# Substitutions in an antibody Fv directed at a DUF6314 protein

The target is a DUF6314 domain-containing protein from the Alteromonas/Salinimonas group.

Target sequence: MPGLKDFAGAWRLNRTIVQRNGETFVFEGAANFTWHEQRLKYKEVGLVMAPNGKKLPAERTYFWQAGSGGQIDVLFDDNRYFHSFSSLVPHAEHLCGKDDYKVDYVFRRWPIWESEWQVTGPRKDYAMRSRYEPD

Starting Fv: VH: EVQLVQSGAEVKKPGESLRISCKGSGYTSRYYMDTWVRQMPGKGLEWMGRIFPEFSDTNYSPSFQGHVTISADKSISTAYLQWSSLKASDTAMYYCARIDMRRRRGAYYWGQGTLVTVSS VL: DIQMTQSPSSLSASVGDRVTITCRASQSIDYDLNWYQQKPGKAPKLLIYAADDLQSGVPSRFSGSGSGTDFTLTISSLQPEDFATYYCQQDLYSRSYTFGQGTKVEIK

The two are predicted to dock like this:
Amino acid sequence: MPGLKDFAGAWRLNRTIVQRNGETFVFEGAANFTWHEQRLKYKEVGLVMAPNGKKLPAERTYFWQAGSGGQIDVLFDDNRYFHSFSSLVPHAEHLCGKDDYKVDYVFRRWPIWESEWQVTGPRKDYAMRSRYEPD
Amino acid sequence: EVQLVQSGAEVKKPGESLRISCKGSGYTSRYYMDTWVRQMPGKGLEWMGRIFPEFSDTNYSPSFQGHVTISADKSISTAYLQWSSLKASDTAMYYCARIDMRRRRGAYYWGQGTLVTVSS
Amino acid sequence: DIQMTQSPSSLSASVGDRVTITCRASQSIDYDLNWYQQKPGKAPKLLIYAADDLQSGVPSRFSGSGSGTDFTLTISSLQPEDFATYYCQQDLYSRSYTFGQGTKVEIK
């Protein structure tokens, strides 16, 4: 069962993003968790392939840190709270404005792990599955 | 429920320093943001800046950058607004407000205000 | 820096009137807009958050609408206790919390 420190390092990242209308985007890249004092800076960088075959660079940054009760707190890059999870409760929901973000983490094949997102809102409706493998 | 209690009214002279406070009680979230808002006599609300006490992360409105200092002591759930040298134009009502970032849905709490009067 | 422009700056209305106040952001703020009511000598009171969500304990005659740059607060039937100044506020993450200039609603 992974704790915060177990995520540190480099990961190969593969992701599929499926829109409500069935359009599928594929992401290939890397995710890196690097220590910044008492928390991990999560940085993902890669290429998104659109259904038409166009490739676009993409990146995201989050911070992961120890929360209460053995949880991991996930924050946006501007330190706003996003969500919390643990290996015992590997799911969360976050309402950001009108957008509802639901995530499920899958750790049973550690060190290979996954995140599964469902995002719904006035202008968003997609499912996203990410697979992380040690690099 | 969070309650914010601000320090009492102040009467000061130009050039004097001042620190006013905003203390929260009740439920305390680790992830909250405190803001300061100025209201000059007969005028509207002006956002001055904010602090995330968990991270000591402060951001100022451009109009107030360099004019005030915002700080916090998270161990006592208290935010501060400070001037090193008051001006007569600092005469105003000052409000603090707290946003609980874990709840987002209407979790905005306001202090009662601190009247600061700066006159010779 | 995001500028918030309210219109009108003041209005006179009678009890029972429908009142509409508008707020325009200088760039898109999606749904990140709050509406406040302020009476003399009192702290602002949150009415609407996230553009159209009614705060607990606020009467249903208050409603908000809009997204992006153009937002509206509506009071469907003005009551005596609604004579106050109303402010919109941009609440775009941790970057800016700018208020509009305010709209004073006065008894006719």
């Amino acid at each position: 069962m992974p704790g915060l420190k177990d995520f540190a390092g480099a990961w190969r990242l593969n992701r599929t993003i499926v829109q409500r209308n069935g359009e599928t985007f594929v992401f290939e890249g890397a995710a890196n968790f690097t220590w910044h004092e008492q928390r991990l800076k999560y940085k993902e960088v890669g290429l998104v392939m659109a259904p038409n075959g166009k490739k676009l660079p993409a990146e995201r940054t989050y911070f992961w840190q120890a929360g209460s009760g053995g949880q991991i707190d996930v924050l946006f890059d501007d330190n706003r709270y996003f969500h919390s999870f643990s290996s015992l409760v590997p799911h969360a929901e976050h309402l950001c404005g009108k957008d509802d973000y639901k995530v499920d983490y899958v750790f049973r094949r550690w060190p290979i792990w996954e995140s599964e997102w469902q995002v719904t809102g006035p202008r968003k409706d997609y499912a996203m599955r990410s697979r992380y493998e040690p690099d | 429920e969070v309650q914010l209690v601000q320090s009492g009214a102040e009467v000061k002279k130009p050039g004097e320093s001042l620190r006013i406070s905003c203390k929260g009680s009740g439920y305390t979230s680790r992830y909250y943001m405190d803001t300061w808002v100025r209201q000059m006599p007969g005028k509207g609300l002006e956002w001055m800046g904010r602090i995330f006490p968990e991270f000591s992360d402060t951001n100022y409105s451009p109009s107030f950058q360099g004019h005030v200092t915002i700080s916090a002591d998270k161990s006592i759930s208290t935010a501060y607004l400070q001037w090193s040298s008051l001006k007569a134009s600092d005469t105003a009502m000052y409000y603090c407000a707290r946003i609980d970032m874990r709840r987002r849905r209407g979790a905005y709490y306001w202090g009662q205000g601190t009247l600061v009067t700066v006159s010779s | 820096d995001i500028q918030m422009t309210q219109s009108p700056s003041s209005l006179s209305a009678s009890v029972g009137d429908r009142v509409t106040i508008t707020c325009r952001a200088s760039q898109s703020i999606d749904y990140d807009l709050n509406w406040y009511q302020q009476k003399p000598g009192k702290a602002p009171k949150l009415l609407i958050y996230a553009a159209d969500d009614l705060q607990s304990g606020v009467p249903s005659r208050f409603s908000g609408s809009g997204s992006g740059t153009d937002f509206t607060l509506t009071i469907s039937s003005l009551q005596p206790e609604d004579f106050a100044t109303y402010y919109c506020q941009q609440d775009l993450y941790s970057r800016s919390y700018t208020f509009g200039q305010g709209t004073k609603v006065e008894i006719k």

None of these binders has been made or assayed, and all structures and binding effects are predictions.

## Design 1: asparagine in place of H:Phe55

H:Phe55, in CDR-H2, rests against target Arg39, Leu75 and Asn79 (numbering is sequential per chain; H: and L: mark heavy and light chains, and target residues have no prefix). Set against the parent, meaning the best design so far, the asparagine variant is predicted to bind far worse. It yields no reliable complex, possibly because the aromatic packing is lost.

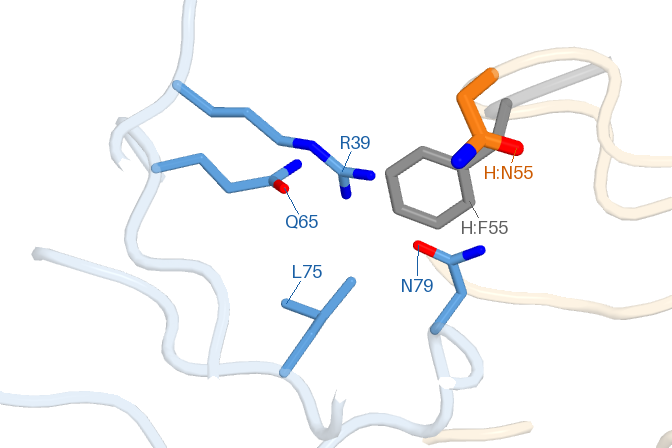
Asparagine (orange) in place of H:Phe55 (gray), with target Arg39, Gln65, Leu75 and Asn79 (blue). Only one of the repeated predictions is pictured each time, with dashes for its possible hydrogen bonds; the text follows the consensus of the predictions, so the two can differ.

## Design 2: H:Asn55, H:Lys102, L:Asp93 and L:Ala94

Asparagine in place of H:Phe55 recurs, with lysine in place of H:Arg102, aspartate in place of L:Tyr93 and alanine in place of L:Ser94. The CDR-H3 arginine contacts and hydrogen-bonds Tyr81, while both CDR-L3 residues touch Arg80. The binding prediction is a large gain, and this design becomes the parent.

H:Asn55 hydrogen-bonds Asn79, and H:Lys102 lies against Tyr81. The L:Ala94 backbone bonds to Asp78, and L:Arg95 gains a salt bridge to Asp77. These additions may outweigh placing L:Asp93 near both acids, although no single substitution can be credited.

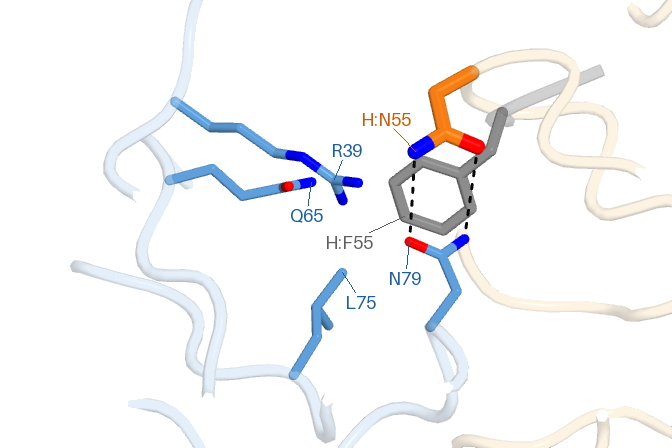
Asparagine in place of H:Phe55, with target Arg39, Gln65, Leu75 and Asn79.

## Design 3: H:Asp55 and L:Gly50

Aspartate in place of H:Asn55 alters a partner of Asn79, and glycine in place of L:Ala50 trims a CDR-L2 contact with Lys98. The predicted consequence for complex formation is a large loss. No dependable binding mode emerges, leaving the cause unresolved.

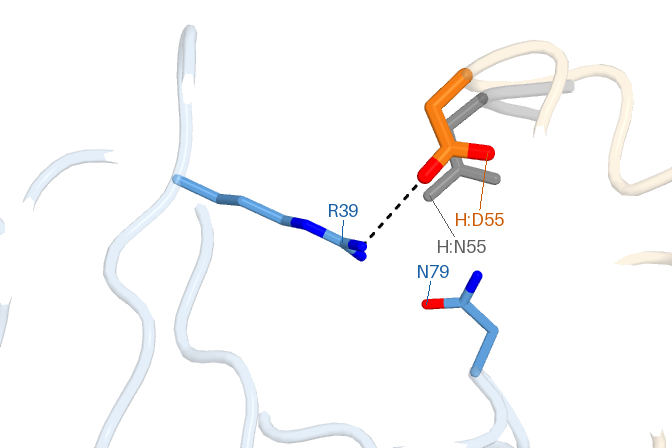
Aspartate in place of H:Asn55, with target Arg39 and Asn79.

## Design 4: H:Val104 and L:Asn53

Valine stands in place of H:Arg104, which grazes Leu95, and asparagine in place of L:Asp53, which forms a salt bridge with Lys98. Computed affinity falls sharply relative to the parent. The valine makes no lasting contact, and the asparagine only brushes Lys98. Losing the charge pair is a plausible cause, though the valine may contribute.

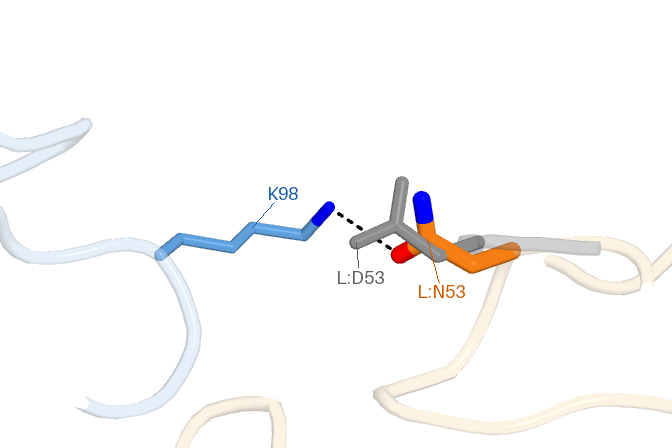
Asparagine in place of L:Asp53, with target Lys98.

## Design 5: tyrosine in place of L:Arg95

L:Arg95 pairs with the Asp77 carboxylate, hydrogen-bonds that residue's backbone and touches Asp78. With tyrosine, the modelled hold on the target is weaker. The backbone bond and packing survive, but the salt bridge does not. Charge therefore appears to matter beside this acidic loop, although heavy-chain contacts around Asn79 also shift.

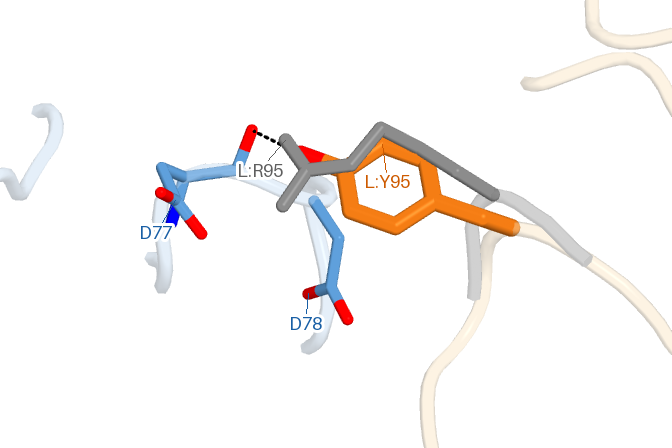
Tyrosine in place of L:Arg95, with target Asp77 and Asp78.

## Design 6: H:Phe31 and H:Lys50

Phenylalanine in place of H:Tyr31 accompanies lysine in place of H:Arg50. The CDR-H1 tyrosine hydrogen-bonds Gln65 and Asp73 and nestles against Asp73, Leu75 and Tyr81, while the arginine bonds to the Asp78 backbone. This mutant is expected to bind much less avidly than the parent.

Phenylalanine preserves the packing but, lacking a hydroxyl, loses the hydrogen bonds, and the lysine disengages. New bonds elsewhere to Asn79 and Arg80 apparently cannot compensate.

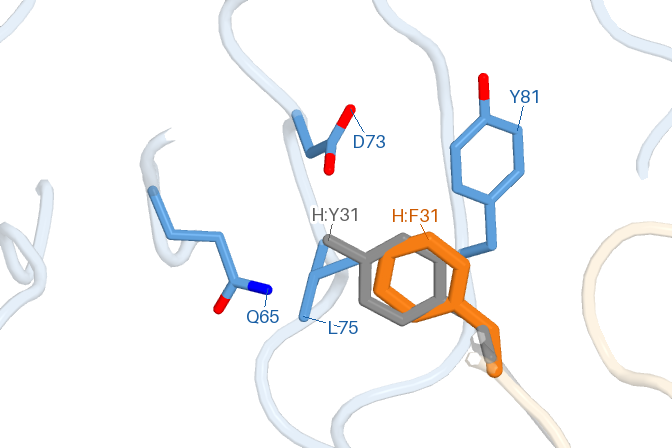
Phenylalanine in place of H:Tyr31, with target Gln65, Asp73, Leu75 and Tyr81.

## Design 7: H:Pro31 and L:Ile52

Proline in place of H:Tyr31 removes both the ring and the hydroxyl that meet Asp73, and isoleucine in place of L:Asp52 removes a charge partner of Lys98. Compared with the parent, predicted binding is far inferior. The complex cannot be modelled with confidence, and either loss could be responsible.

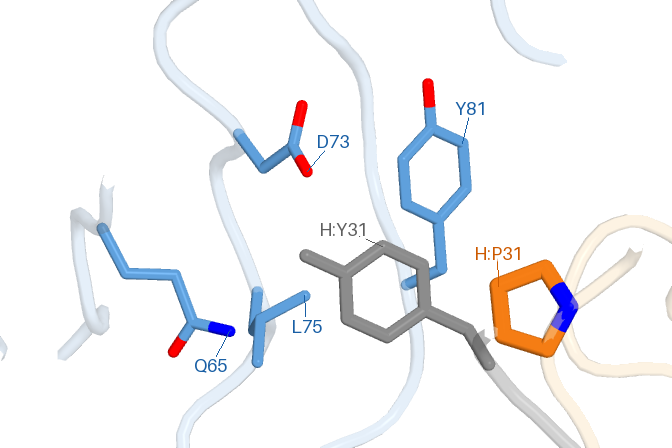
Proline in place of H:Tyr31, superimposed on the parent's pose, with target Gln65, Asp73, Leu75 and Tyr81.

## Design 8: H:Trp31, H:Phe104, L:Tyr32 and L:Asn94

Tryptophan in place of H:Tyr31 and asparagine in place of L:Ala94 alter residues bonded to Asp73 and Asp78, respectively. Phenylalanine in place of H:Arg104 and tyrosine in place of L:Asp32 alter glancing contacts with Leu95 and Gly97. The computed verdict on binding is a large loss. Crowding by bulkier side chains is conceivable, but there is no trustworthy structure to show it.

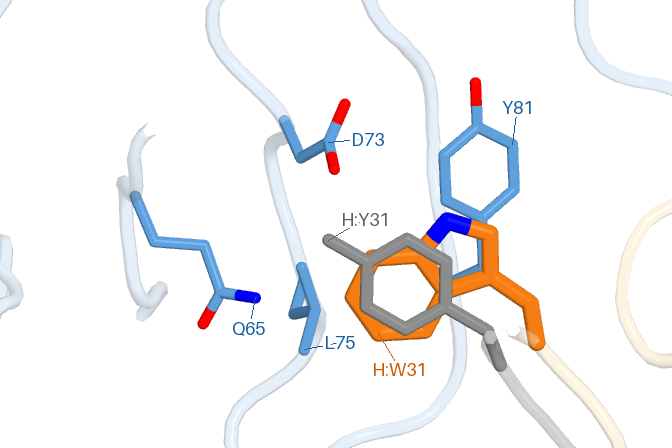
Tryptophan in place of H:Tyr31, with target Gln65, Asp73, Leu75 and Tyr81.

## Design 9: L:Gln32, L:Ile91, L:Trp92 and L:Lys93

This design has glutamine in place of L:Asp32, isoleucine in place of L:Asp91, tryptophan in place of L:Leu92 and lysine in place of L:Asp93. In the parent, the first skims Gly97, the next two skim Arg80, and the last sits near the like charges of Asp77 and Asp78. The modelled effect on complex formation is a loss.

None of the new residues engages firmly, and L:Arg95 no longer packs against Asp78. Relieving the apparent repulsion seems insufficient in this combination.

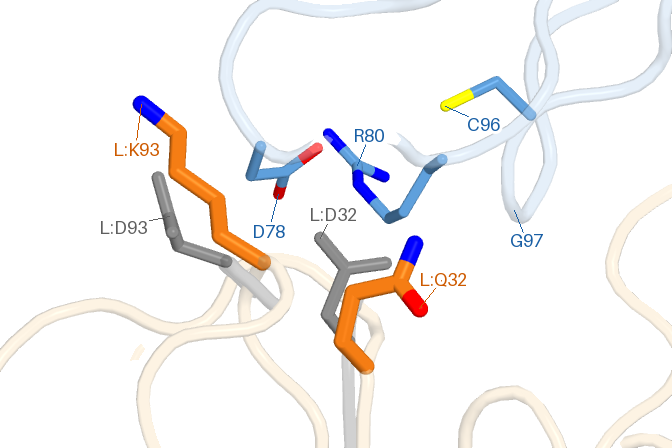
Lysine in place of L:Asp93 and glutamine in place of L:Asp32, with target Asp78, Arg80, Cys96 and Gly97.

## Design 10: H:Ser52, H:Val57, L:Trp50 and L:Asn93

Serine in place of H:Phe52 and valine in place of H:Asp57 change residues touching Asn79, the phenylalanine also reaching Arg80. Tryptophan stands in place of L:Ala50, beside Lys98, and asparagine in place of L:Asp93, near Asp77 and Asp78. Predicted affinity drops steeply.

Valine keeps its contact, but serine scarcely reaches Asn79, and tryptophan meets Gly97 instead of Lys98. The asparagine makes only marginal contacts, and H:Arg104 approaches the like-charged Arg80. Poorer packing around Asn79 and Lys98 probably contributes.

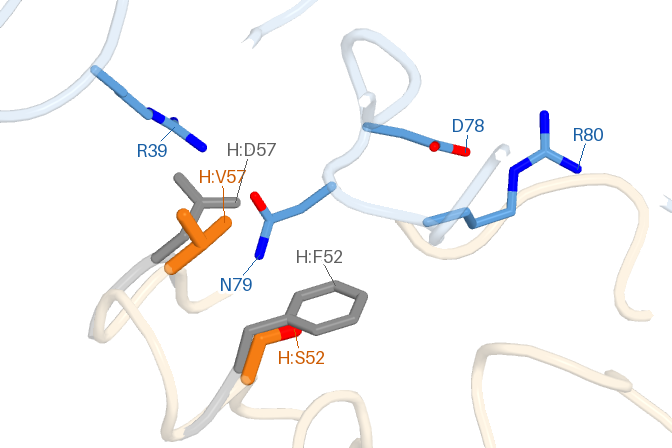
Serine in place of H:Phe52 and valine in place of H:Asp57, with target Arg39, Asp78, Asn79 and Arg80.

## Design 11: H:Phe107 and L:Trp97

The parent, still design 2, receives phenylalanine in place of H:Ala107, which has no persistent target contact, and tryptophan in place of L:Tyr97, which grazes Arg80. The predicted hold on the target is stronger, and both substitutions are carried forward.

Neither residue gains contact, so any explanation is indirect. H:Met33 now touches Asn79, H:Asp57 hydrogen-bonds it, and H:Phe52 exchanges Arg80 for Leu75. The larger rings may reposition neighbouring loops, but the same shifts occur in design 5 and cannot alone explain the gain.

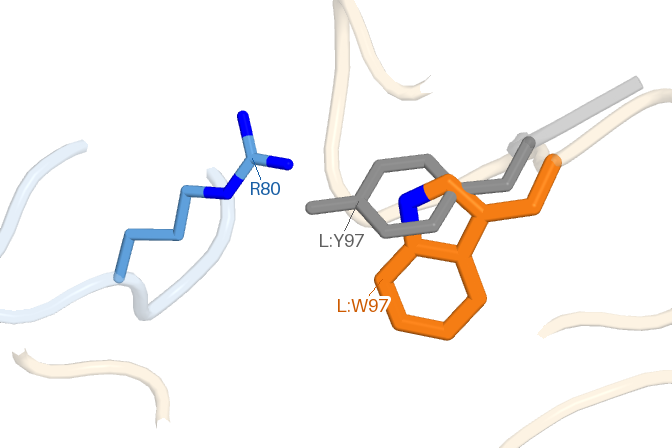
Tryptophan in place of L:Tyr97, with target Arg80.

## Design 12: threonine in place of H:Met101

H:Met101, in CDR-H3, lies against Arg80 and shares a backbone-to-backbone hydrogen bond with Tyr81. The threonine mutant is expected to bind more avidly and becomes the parent. It retains the Arg80 contact and now bonds to the Tyr81 backbone through its side chain. A short, hydroxyl-bearing residue seems well matched to this accessible stretch of main chain.

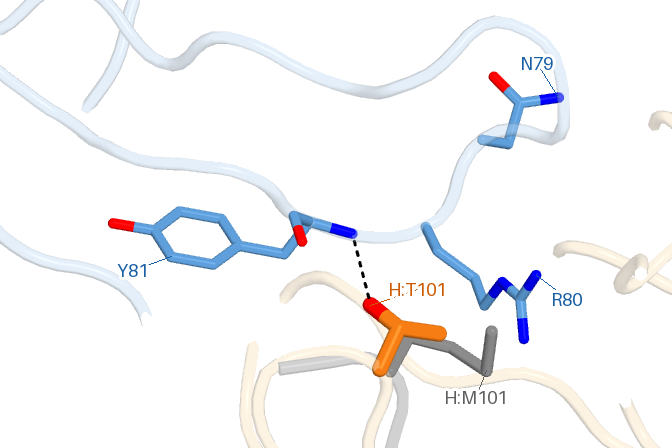
Threonine in place of H:Met101, with target Asn79, Arg80 and Tyr81.

## Design 13: H:Met102 and L:Arg31

Methionine stands in place of H:Lys102, which contacts Tyr81, and arginine in place of L:Tyr31, which rests on Lys98 and Pro122 from CDR-L1. Judged against the parent, computed binding is far poorer. No credible complex results, so repulsion between the arginine and Lys98 remains a conjecture.

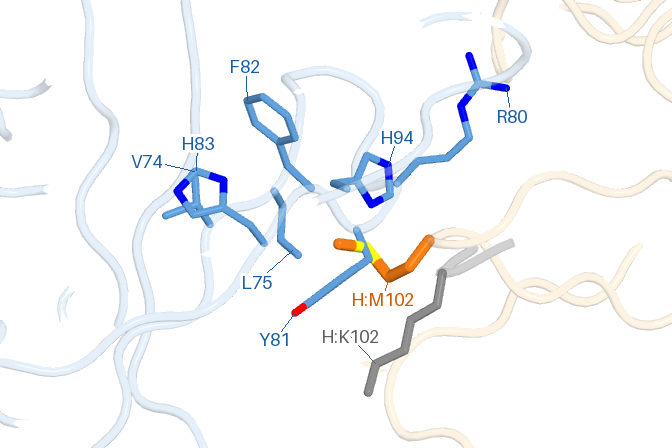
Methionine in place of H:Lys102, superimposed on the parent's pose, with target residues including Leu75, Arg80, Tyr81 and His94.

## Design 14: H:Asn57 and L:Arg31

Arginine in place of L:Tyr31, next to Lys98 and Pro122, now accompanies asparagine in place of H:Asp57, which hydrogen-bonds Asn79. The binding prediction is a loss.

Asparagine keeps that bond, whereas arginine trades the ring's packing for a positive charge near Lys98. The salt bridge from L:Asp30 to Arg123 disappears, as do the L:Ala50 backbone bond to Lys98 and the H:Arg104 contact with Gly97. Arginine is the likelier cause, although it is never tested alone.

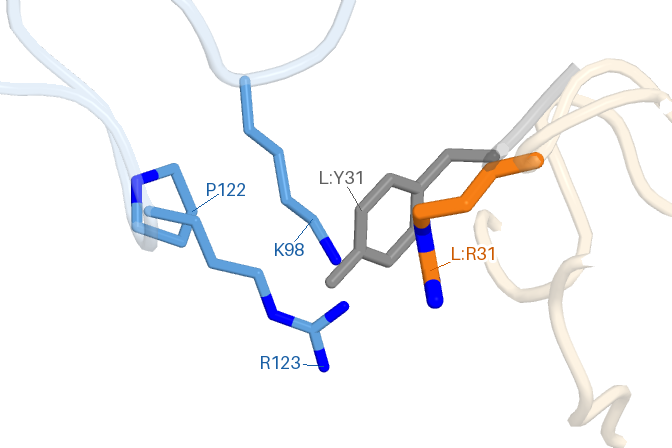
Arginine in place of L:Tyr31, with target Lys98, Pro122 and Arg123.

## The final design and the target's preferences

Design 12 is the best overall and is predicted to bind far better than the starting Fv. It carries H:Asn55, H:Thr101, H:Lys102, H:Phe107, L:Asp93, L:Ala94 and L:Trp97.

Final Fv: VH: EVQLVQSGAEVKKPGESLRISCKGSGYTSRYYMDTWVRQMPGKGLEWMGRIFPENSDTNYSPSFQGHVTISADKSISTAYLQWSSLKASDTAMYYCARIDTKRRRGFYYWGQGTLVTVSS VL: DIQMTQSPSSLSASVGDRVTITCRASQSIDYDLNWYQQKPGKAPKLLIYAADDLQSGVPSRFSGSGSGTDFTLTISSLQPEDFATYYCQQDLDARSWTFGQGTKVEIK

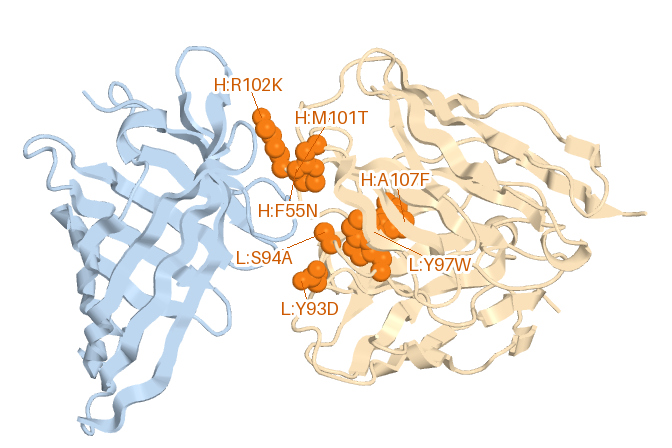
The final complex, with the target in pale blue, the binder in pale orange and side chains that differ from the start as orange spheres.

The predictions favor matching charge patch by patch: aspartates at L:52 and L:53 for Lys98 and at L:30 for Arg123, and arginines at L:95 for Asp77 and at H:30 for Asp73. They favor tyrosine at H:31, whose ring meets Leu75 and Tyr81 while its hydroxyl reaches Gln65 and Asp73, and aromatic packing at H:52 and L:31. Along Asp78 to Tyr81, the preferred design forms hydrogen bonds through compact residues, namely H:Thr101, H:Asp57 and the L:Ala94 backbone.

The models disfavor neutralizing the salt bridges, replacing H:Tyr31, placing positive charge beside Lys98, and introducing H:Asn55 on its own. Single substitutions support the conclusions at H:55, H:101 and L:95, while the rest are inferred from contacts and combined changes.